# Designing a minibinder for a fungal A/B barrel protein

The target is the stress-response A/B barrel domain-containing protein from Favolaschia claudopus.

Target sequence: MCRTASARFARMQFLSLSICHPALSLRPSMAVQLFTFAKFRREMTAQQKNDAYRTVYLLLAAGLAIPGFKDFKVGPPLDKRGTRGYEFALTVEFEDMKAYSNYIPHAHHILVSEFINAFSEGTPLAYQIDTTRVVKL

Starting binder: MDEVDALLSRLDADSERVVRQFFELFDSLERFFVFFVEFNPRDYIRKRYEQAKDFLSYLVEKFPNEAVERRYREFVEYFERLLA

The two are predicted to dock like this:
């Protein structure tokens, strides 16, 4: 059996989600998308910035073991124009509001947040979207 | 060929990838922690290290593997000396 089993599993989950389009669902619960943006401390070298991206990537990947923590992305901006000096971004997708609420006090959230705080110039920018509000549009 | 044998081979490959990811995480934290000490008060770092240790021990428990457990103990020993 080949290593594509993990990709096949993820693809099967994606196909299930595509068939059950969220915008057409009458779900009472909400999906939550978390965003965090940060500026690196001015003294950081390029290697230290790369280490920060990689470390947060690995931390977030471990978060997939937490119930309701569904997906994540992390990285630098595609284009620095318009970023206002923010060079670090992450997003996390939660299955619903309950999963998000359970995550807030979770040690994983605290670890990720404090790691970002340690390399952040100033307070990181945090933003959350209730994706069920997309239906209103 | 027996499909069971193919499945077991796939599980072994996935285990190697998970172990490698743990090693990379611990290595990255060790390199980056010199940066933490330079830019943050030590008592702040000590408090956050204890919270991190609790989560990392949970992860190690969820993915039992002798090499990962040994690496985790080395990671803890390193930070205990660094923050002593």
């Amino acid at each position: 059996m080949c290593r594509t089993a993990s990709a096949r599993f993820a693809r099967m989950q994606f196909l299930s989600l595509s068939i059950c389009h969220p915008a057409l669902s009458l779900r009472p619960s909400m999906a939550v998308q978390l965003f965090t943006f940060a500026k690196f401390r001015r003294e950081m070298t390029a290697q230290q910035k790369n280490d920060a991206y990689r470390t947060v990537y690995l931390l977030l990947a471990a978060g997939l073991a937490i119930p309701g923590f569904k997906d994540f992305k992390v990285g630098p901006p595609l284009d620095k124009r318009g970023t206002r000096g923010y060079e670090f971004a992450l997003t996390v997708e939660f299955e619903d509001m309950k999963a998000y609420s359970n995550y807030i006090p979770h040690a994983h959230h605290i670890l990720v947040s404090e790691f970002i705080n340690a390399f952040s110039e100033g307070t990181p920018l945090a933003y959350q979207i209730d994706t069920t509000r997309v239906v209103k549009l | 060929m027996d499909e069971v044998d193919a499945l077991l081979s796939r599980l072994d490959a996935d285990s190697e990838r998970v172990v490698r990811q743990f090693f990379e995480l611990f290595d990255s934290l060790e390199r980056f922690f010199v940066f933490f000490v330079e830019f943050n008060p030590r008592d702040y770092i000590r408090k956050r290290y204890e919270q991190a240790k609790d989560f990392l021990s949970y992860l190690v428990e969820k993915f039992p593997n002798e090499a990962v457990e040994r690496r985790y103990r080395e990671f803890v020993e390193y930070f205990e000396r660094l923050l002593a």

All structures and binding changes here are a model's predictions, not measurements.

## Around target E114 and F115

The first design is D14E+F36L+R48E+Q51L. The starting binder cannot be placed reliably on the target, so the old residues have no contacts to compare. Predicted affinity rises, and this becomes the parent, the design that further edits build on. In helix 2, L36 rests on target F115 and A118. In helix 3, L51 meets target I110, L111 and E114, while E48 sits near E114 despite their like charges. Loop residue E14 touches target S6. The leucines plausibly suit this greasy patch, but no edit is isolated.

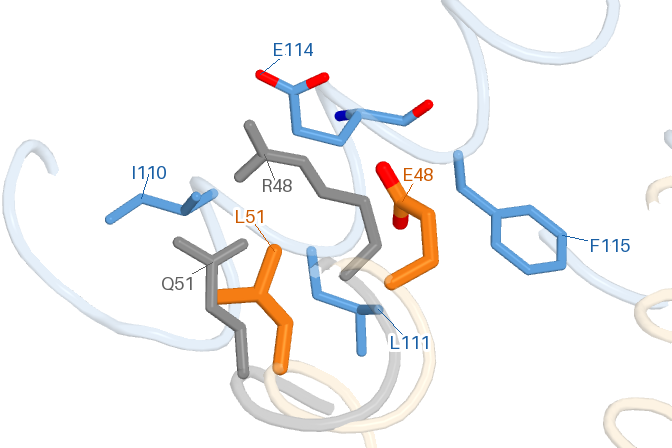
R48E+Q51L near target I110, L111, E114 and F115, with the old binder overlaid on the new pose (old side chains gray, new orange, target blue). The close-ups each come from a single predicted structure, whose polar contacts are dashed; the text follows the consensus of the predictions, so the two can differ.

Next, L29K+F39Y replaces a leucine touching target L59 and F115 and a phenylalanine against target R41 and E43. Computed binding drops sharply, so the parent stays. No reliable pose remains. Burying a lysine's charge could be responsible, though the tyrosine may contribute.

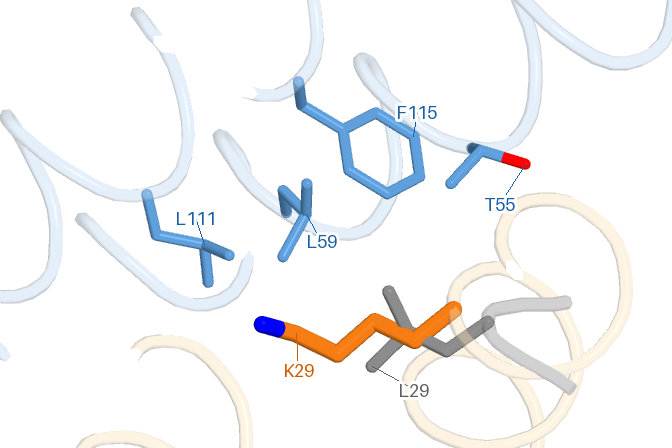
L29K, overlaid on the parent's pose, near target T55, L59, L111 and F115.

E48I changes the glutamate beside target E114. It is expected to help greatly and is kept. The pose shifts, with I48 lying against target E114 and F115, and binder L36 reaching target F119. Trading charge repulsion for hydrophobic contact is the likely benefit.

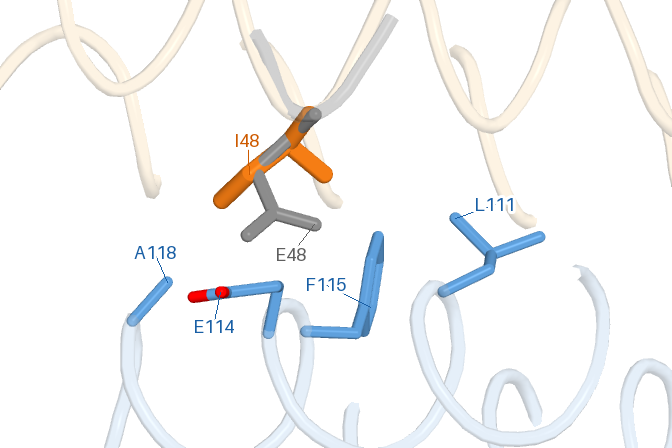
E48I with target L111, E114, F115 and A118.

## The aromatic residues of helix 2

In F32Y+L59I, the original ring nestles among target M44, D51, A52, F115 and F119, while binder L59 only grazes target A62. Predicted affinity falls, and both edits are dropped. Y32 loses target M44, and I59 remains peripheral. A hydroxyl may fit poorly in this largely nonpolar pocket, although the edits cannot be separated.

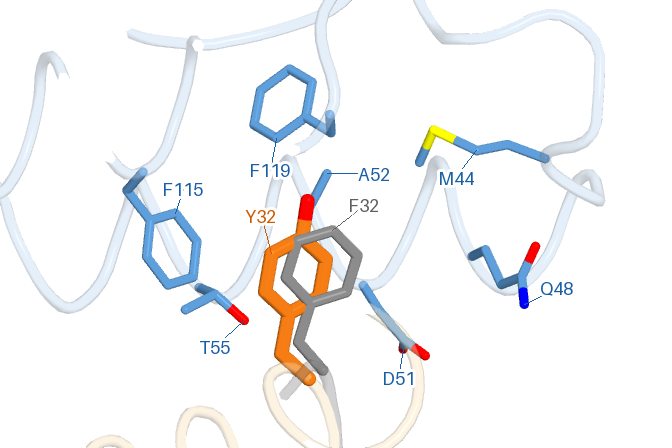
F32Y among target M44, D51, A52, F115 and F119.

F32R+N40Q+I48V+Y58R alters the same ring, a loop asparagine hydrogen-bonded to target A118's backbone, the isoleucine on target E114 and F115, and a tyrosine without a lasting partner. The set is expected to hurt badly and is discarded. R32 bonds to target Q48's backbone but gives up M44, D51 and F119. V48 loses target E114, Q40 keeps its bond, and R58 stays free. Putting a charge in the ring's pocket is a plausible cause.

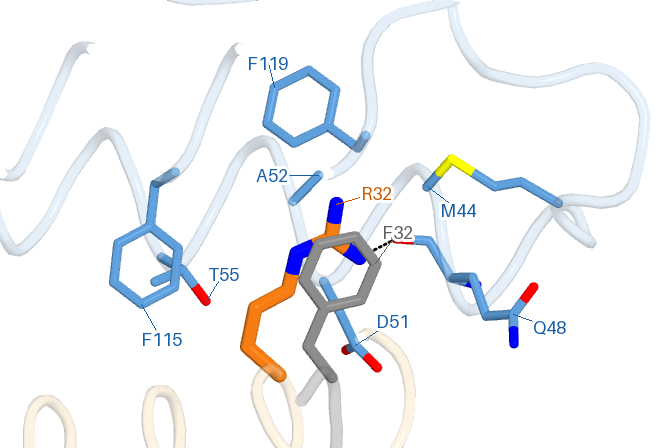
F32R with target M44, Q48, A52, T55, F115 and F119.

F35Y adds a hydroxyl to a ring touching target M44 and Q48. Computed binding goes up, giving a new parent. Y35 keeps target Q48 and hydrogen-bonds to D51, while binder F39 gains packing against target R41 and M44. Here the hydroxyl finds a polar partner, which probably explains the gain.

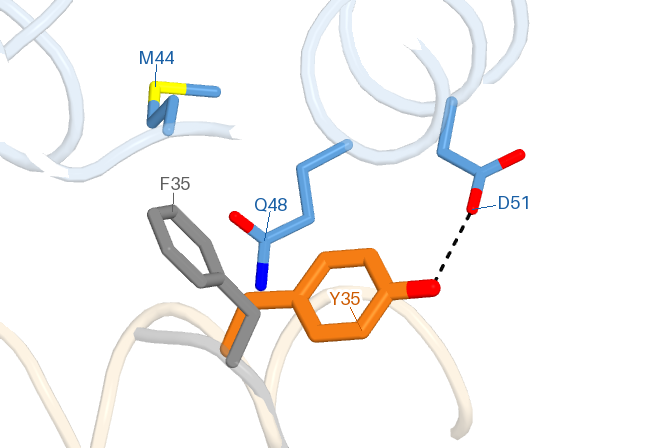
F35Y beside target M44, Q48 and D51.

## Along both binding helices

R31Y+F33V+N40M+F55L changes residues that respectively form a salt bridge with target D51, touch F115, bond to A118's backbone, and cover A62, H108 and L111. Predicted affinity falls steeply, and the parent stands. The salt bridge and backbone bond vanish, V33 hardly reaches target F115, and L55 retains only target H108. Binder Y35 also loses target D51. Any of these losses could matter.

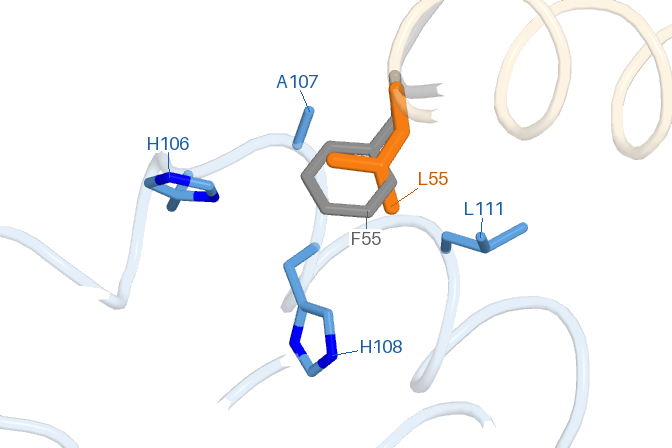
F55L near target H106, A107, H108 and L111, with the old binder overlaid on the new pose.

K62E reverses a helix 3 charge that has no consistent target contact. Computed binding is essentially unchanged, and the edit is not kept. The glutamate finds no partner either, presumably why the charge matters little.

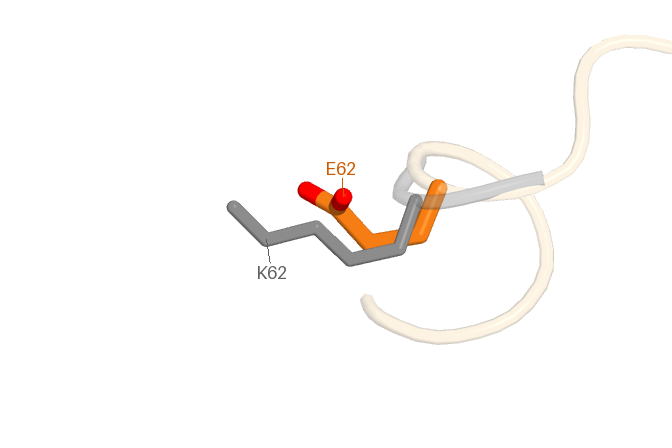
K62E, with no target residue close enough to show.

L51R+F55M replaces the leucine on target I110, L111 and E114 and the ring on target A62, H108 and L111. This pair is expected to hurt and is left behind. R51 gains a salt bridge to target E114, but binder Y44 loses a hydrogen bond to that residue, and M55 misses target A62. The new ion pair apparently cannot repay those losses.

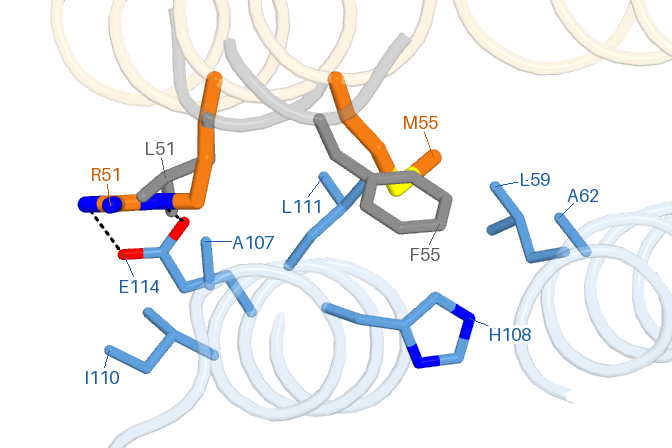
L51R+F55M facing target A62, H108, I110, L111 and E114.

F32H changes only the ring that contacts target M44, D51, A52, T55, F115 and F119. Computed binding goes down a long way, so phenylalanine stays. Histidine holds just target A52 and F115, and binder Y35 switches its hydrogen bond from target D51 to Q48's backbone. The pocket seems to need a large nonpolar ring, consistent with the tyrosine and arginine designs.

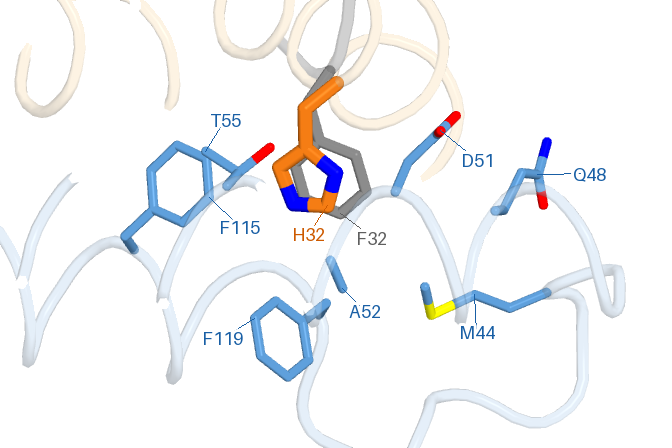
F32H among target M44, D51, A52, T55, F115 and F119.

The next design is F39E+Y44L+L51F+F55W. In the parent, F39 lies against target R41, E43 and M44, Y44 hydrogen-bonds to target E114, and L51 and F55 share target L111. Predicted affinity plunges, and nothing carries forward. In a shifted pose, E39 approaches the like charge of target E43, L44 loses the hydrogen bonds, and F51 keeps only target I110. W55 preserves its position's contacts. Repulsion and lost bonds probably combine.

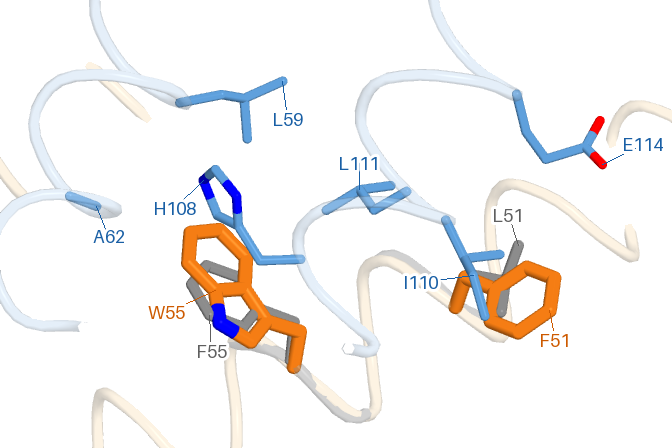
L51F+F55W near target A62, H108, I110 and L111, with the old binder overlaid on the new pose.

K47R swaps out a lysine that forms a salt bridge with target E114. Predicted affinity holds about level, and the parent is retained. Arginine makes no persistent contact, suggesting that this bridge contributes little.

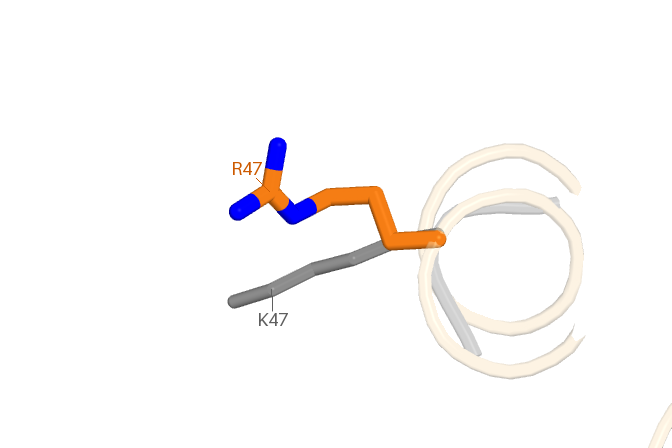
K47R, with the old binder overlaid on the new pose and no target residue near enough to draw.

S28H+Y44R+L51R+F55I replaces the hydrogen-bonding partners of target T55 and E114, plus the pair on target L111. Computed binding falls heavily, and the set is rejected. H28 leans on target R54 and L58, R44 merely brushes target N117 and A118, and I55 touches target A107, H108 and L111. R51 again bridges to target E114 but leaves L111. The missing hydrogen bonds may be part of the cost.

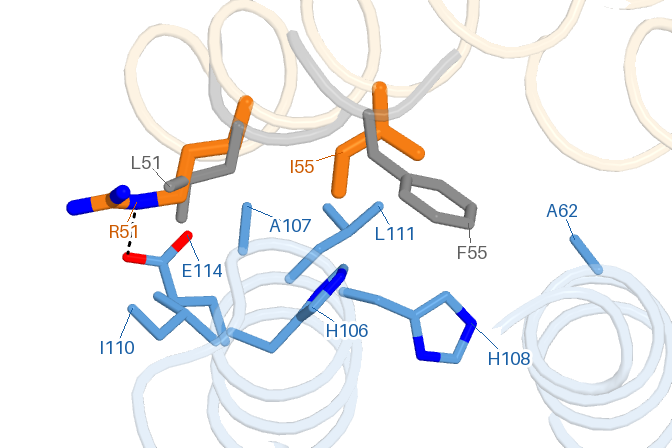
L51R+F55I with target A107, H108, I110, L111 and E114.

## Around target T55 and L59, and out to R41

L29Y enlarges the leucine lying on target T55 and F115. The edit is expected to hurt severely and is dropped. Tyrosine keeps target F115 but loses T55. The site may be too tight for a bulky polar ring.

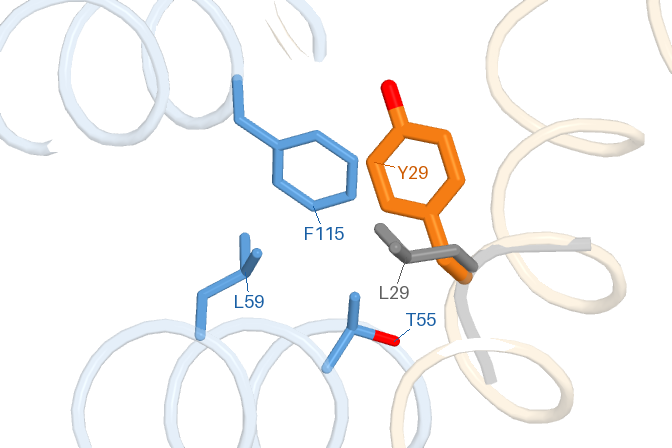
L29Y near target T55, L59 and F115.

L25G removes a side chain resting on target L58 and L59. Predicted affinity falls sharply, so leucine stays. The pose moves, G25 scarcely reaches target L58, and binder Y35 loses target D51. Glycine likely costs both hydrophobic packing and helix stability.

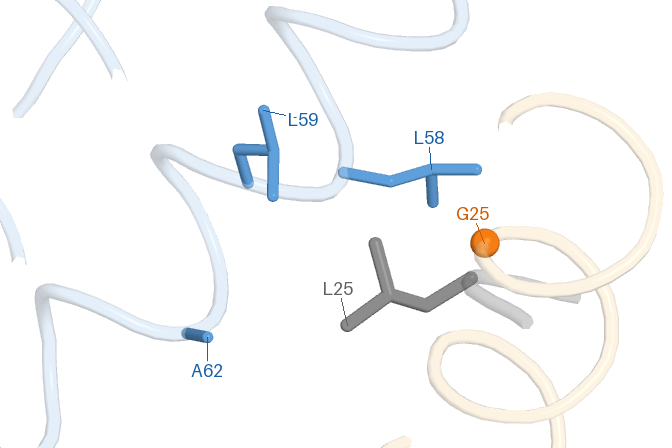
L25G beside target L58, L59 and A62.

L29A+F39N shrinks the leucine on target T55 and F115 and the ring on target R41, E43 and M44. Computed binding goes up, and this becomes the parent. A29 keeps only target T55, and N39 only the backbone hydrogen bond to target R41. As the pose shifts, binder L25 trades target L59 for R54 and Y57, and binder F26 reaches target L58. Smaller residues may let helix 2 settle better, but neither edit can be credited alone.

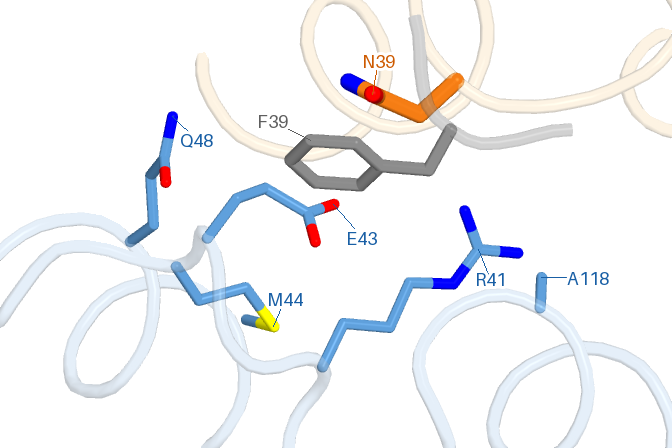
F39N with target R41, E43 and M44.

A52M lengthens a helix 3 alanine that touches target L111. Predicted affinity drops greatly, and the edit is not adopted. Methionine reaches target L59, L111 and F115, but the pose shifts and binder L25 and F26 lose their recently gained contacts. The longer side chain probably wedges the binder out of position.

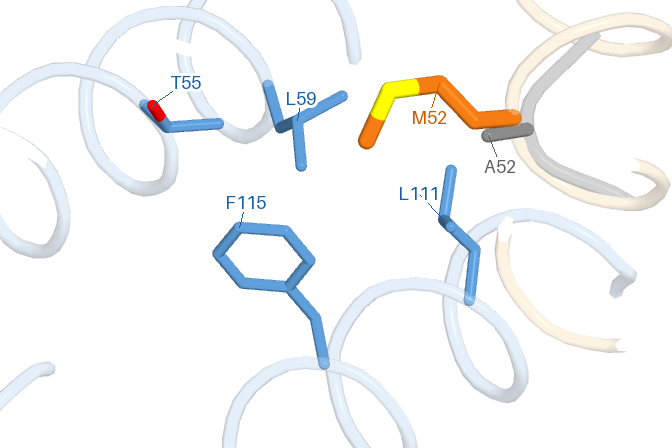
A52M near target T55, L59, L111 and F115, with the old binder overlaid on the new pose.

## The whole interface

The best design carries D14E+L29A+F35Y+F36L+F39N+R48I+Q51L. Its modelled interface is confident, and its predicted binding is far better than the starting binder's.

Final sequence: MDEVDALLSRLDAESERVVRQFFELFDSAERFFVYLVENNPRDYIRKIYELAKDFLSYLVEKFPNEAVERRYREFVEYFERLLA

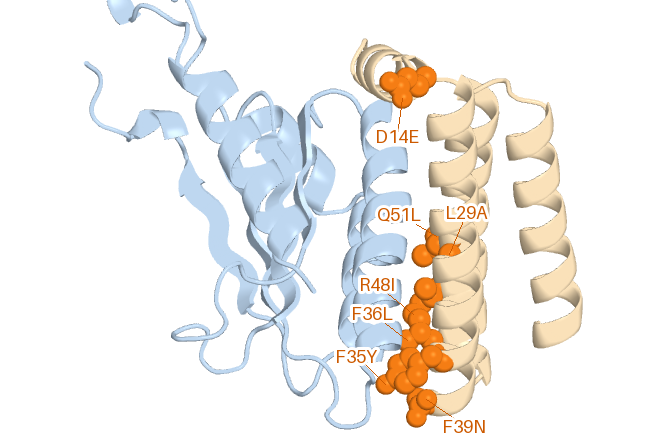
The final complex, with the target pale blue, the binder pale orange and side chains that differ from the start as orange spheres.

The predictions favor a hydrophobic face across two binder helices. Single edits support phenylalanine at 32 in the pocket by target M44, F115 and F119, leucine at 25 on target L58, and isoleucine at 48 against target E114 and F115. Binder L36, L51 and F55 extend that face, though their evidence comes from combined edits.

Around this core, the predictions favor hydrogen-bonding residues. Binder Y35 pairs with target E43 in the final pose. With less direct support, binder S28 and R31 engage target D51, binder N40 holds target R41 and A118, and binder Y44 bonds to target E114.

Small residues are favored at binder 52 and, together with N39, at 29, while the edits at 47 and 62 make little predicted difference. The predictions argue against polar replacements for F32, glycine at 25, bulk at 29 or 52, and an acid at 48 facing target E114.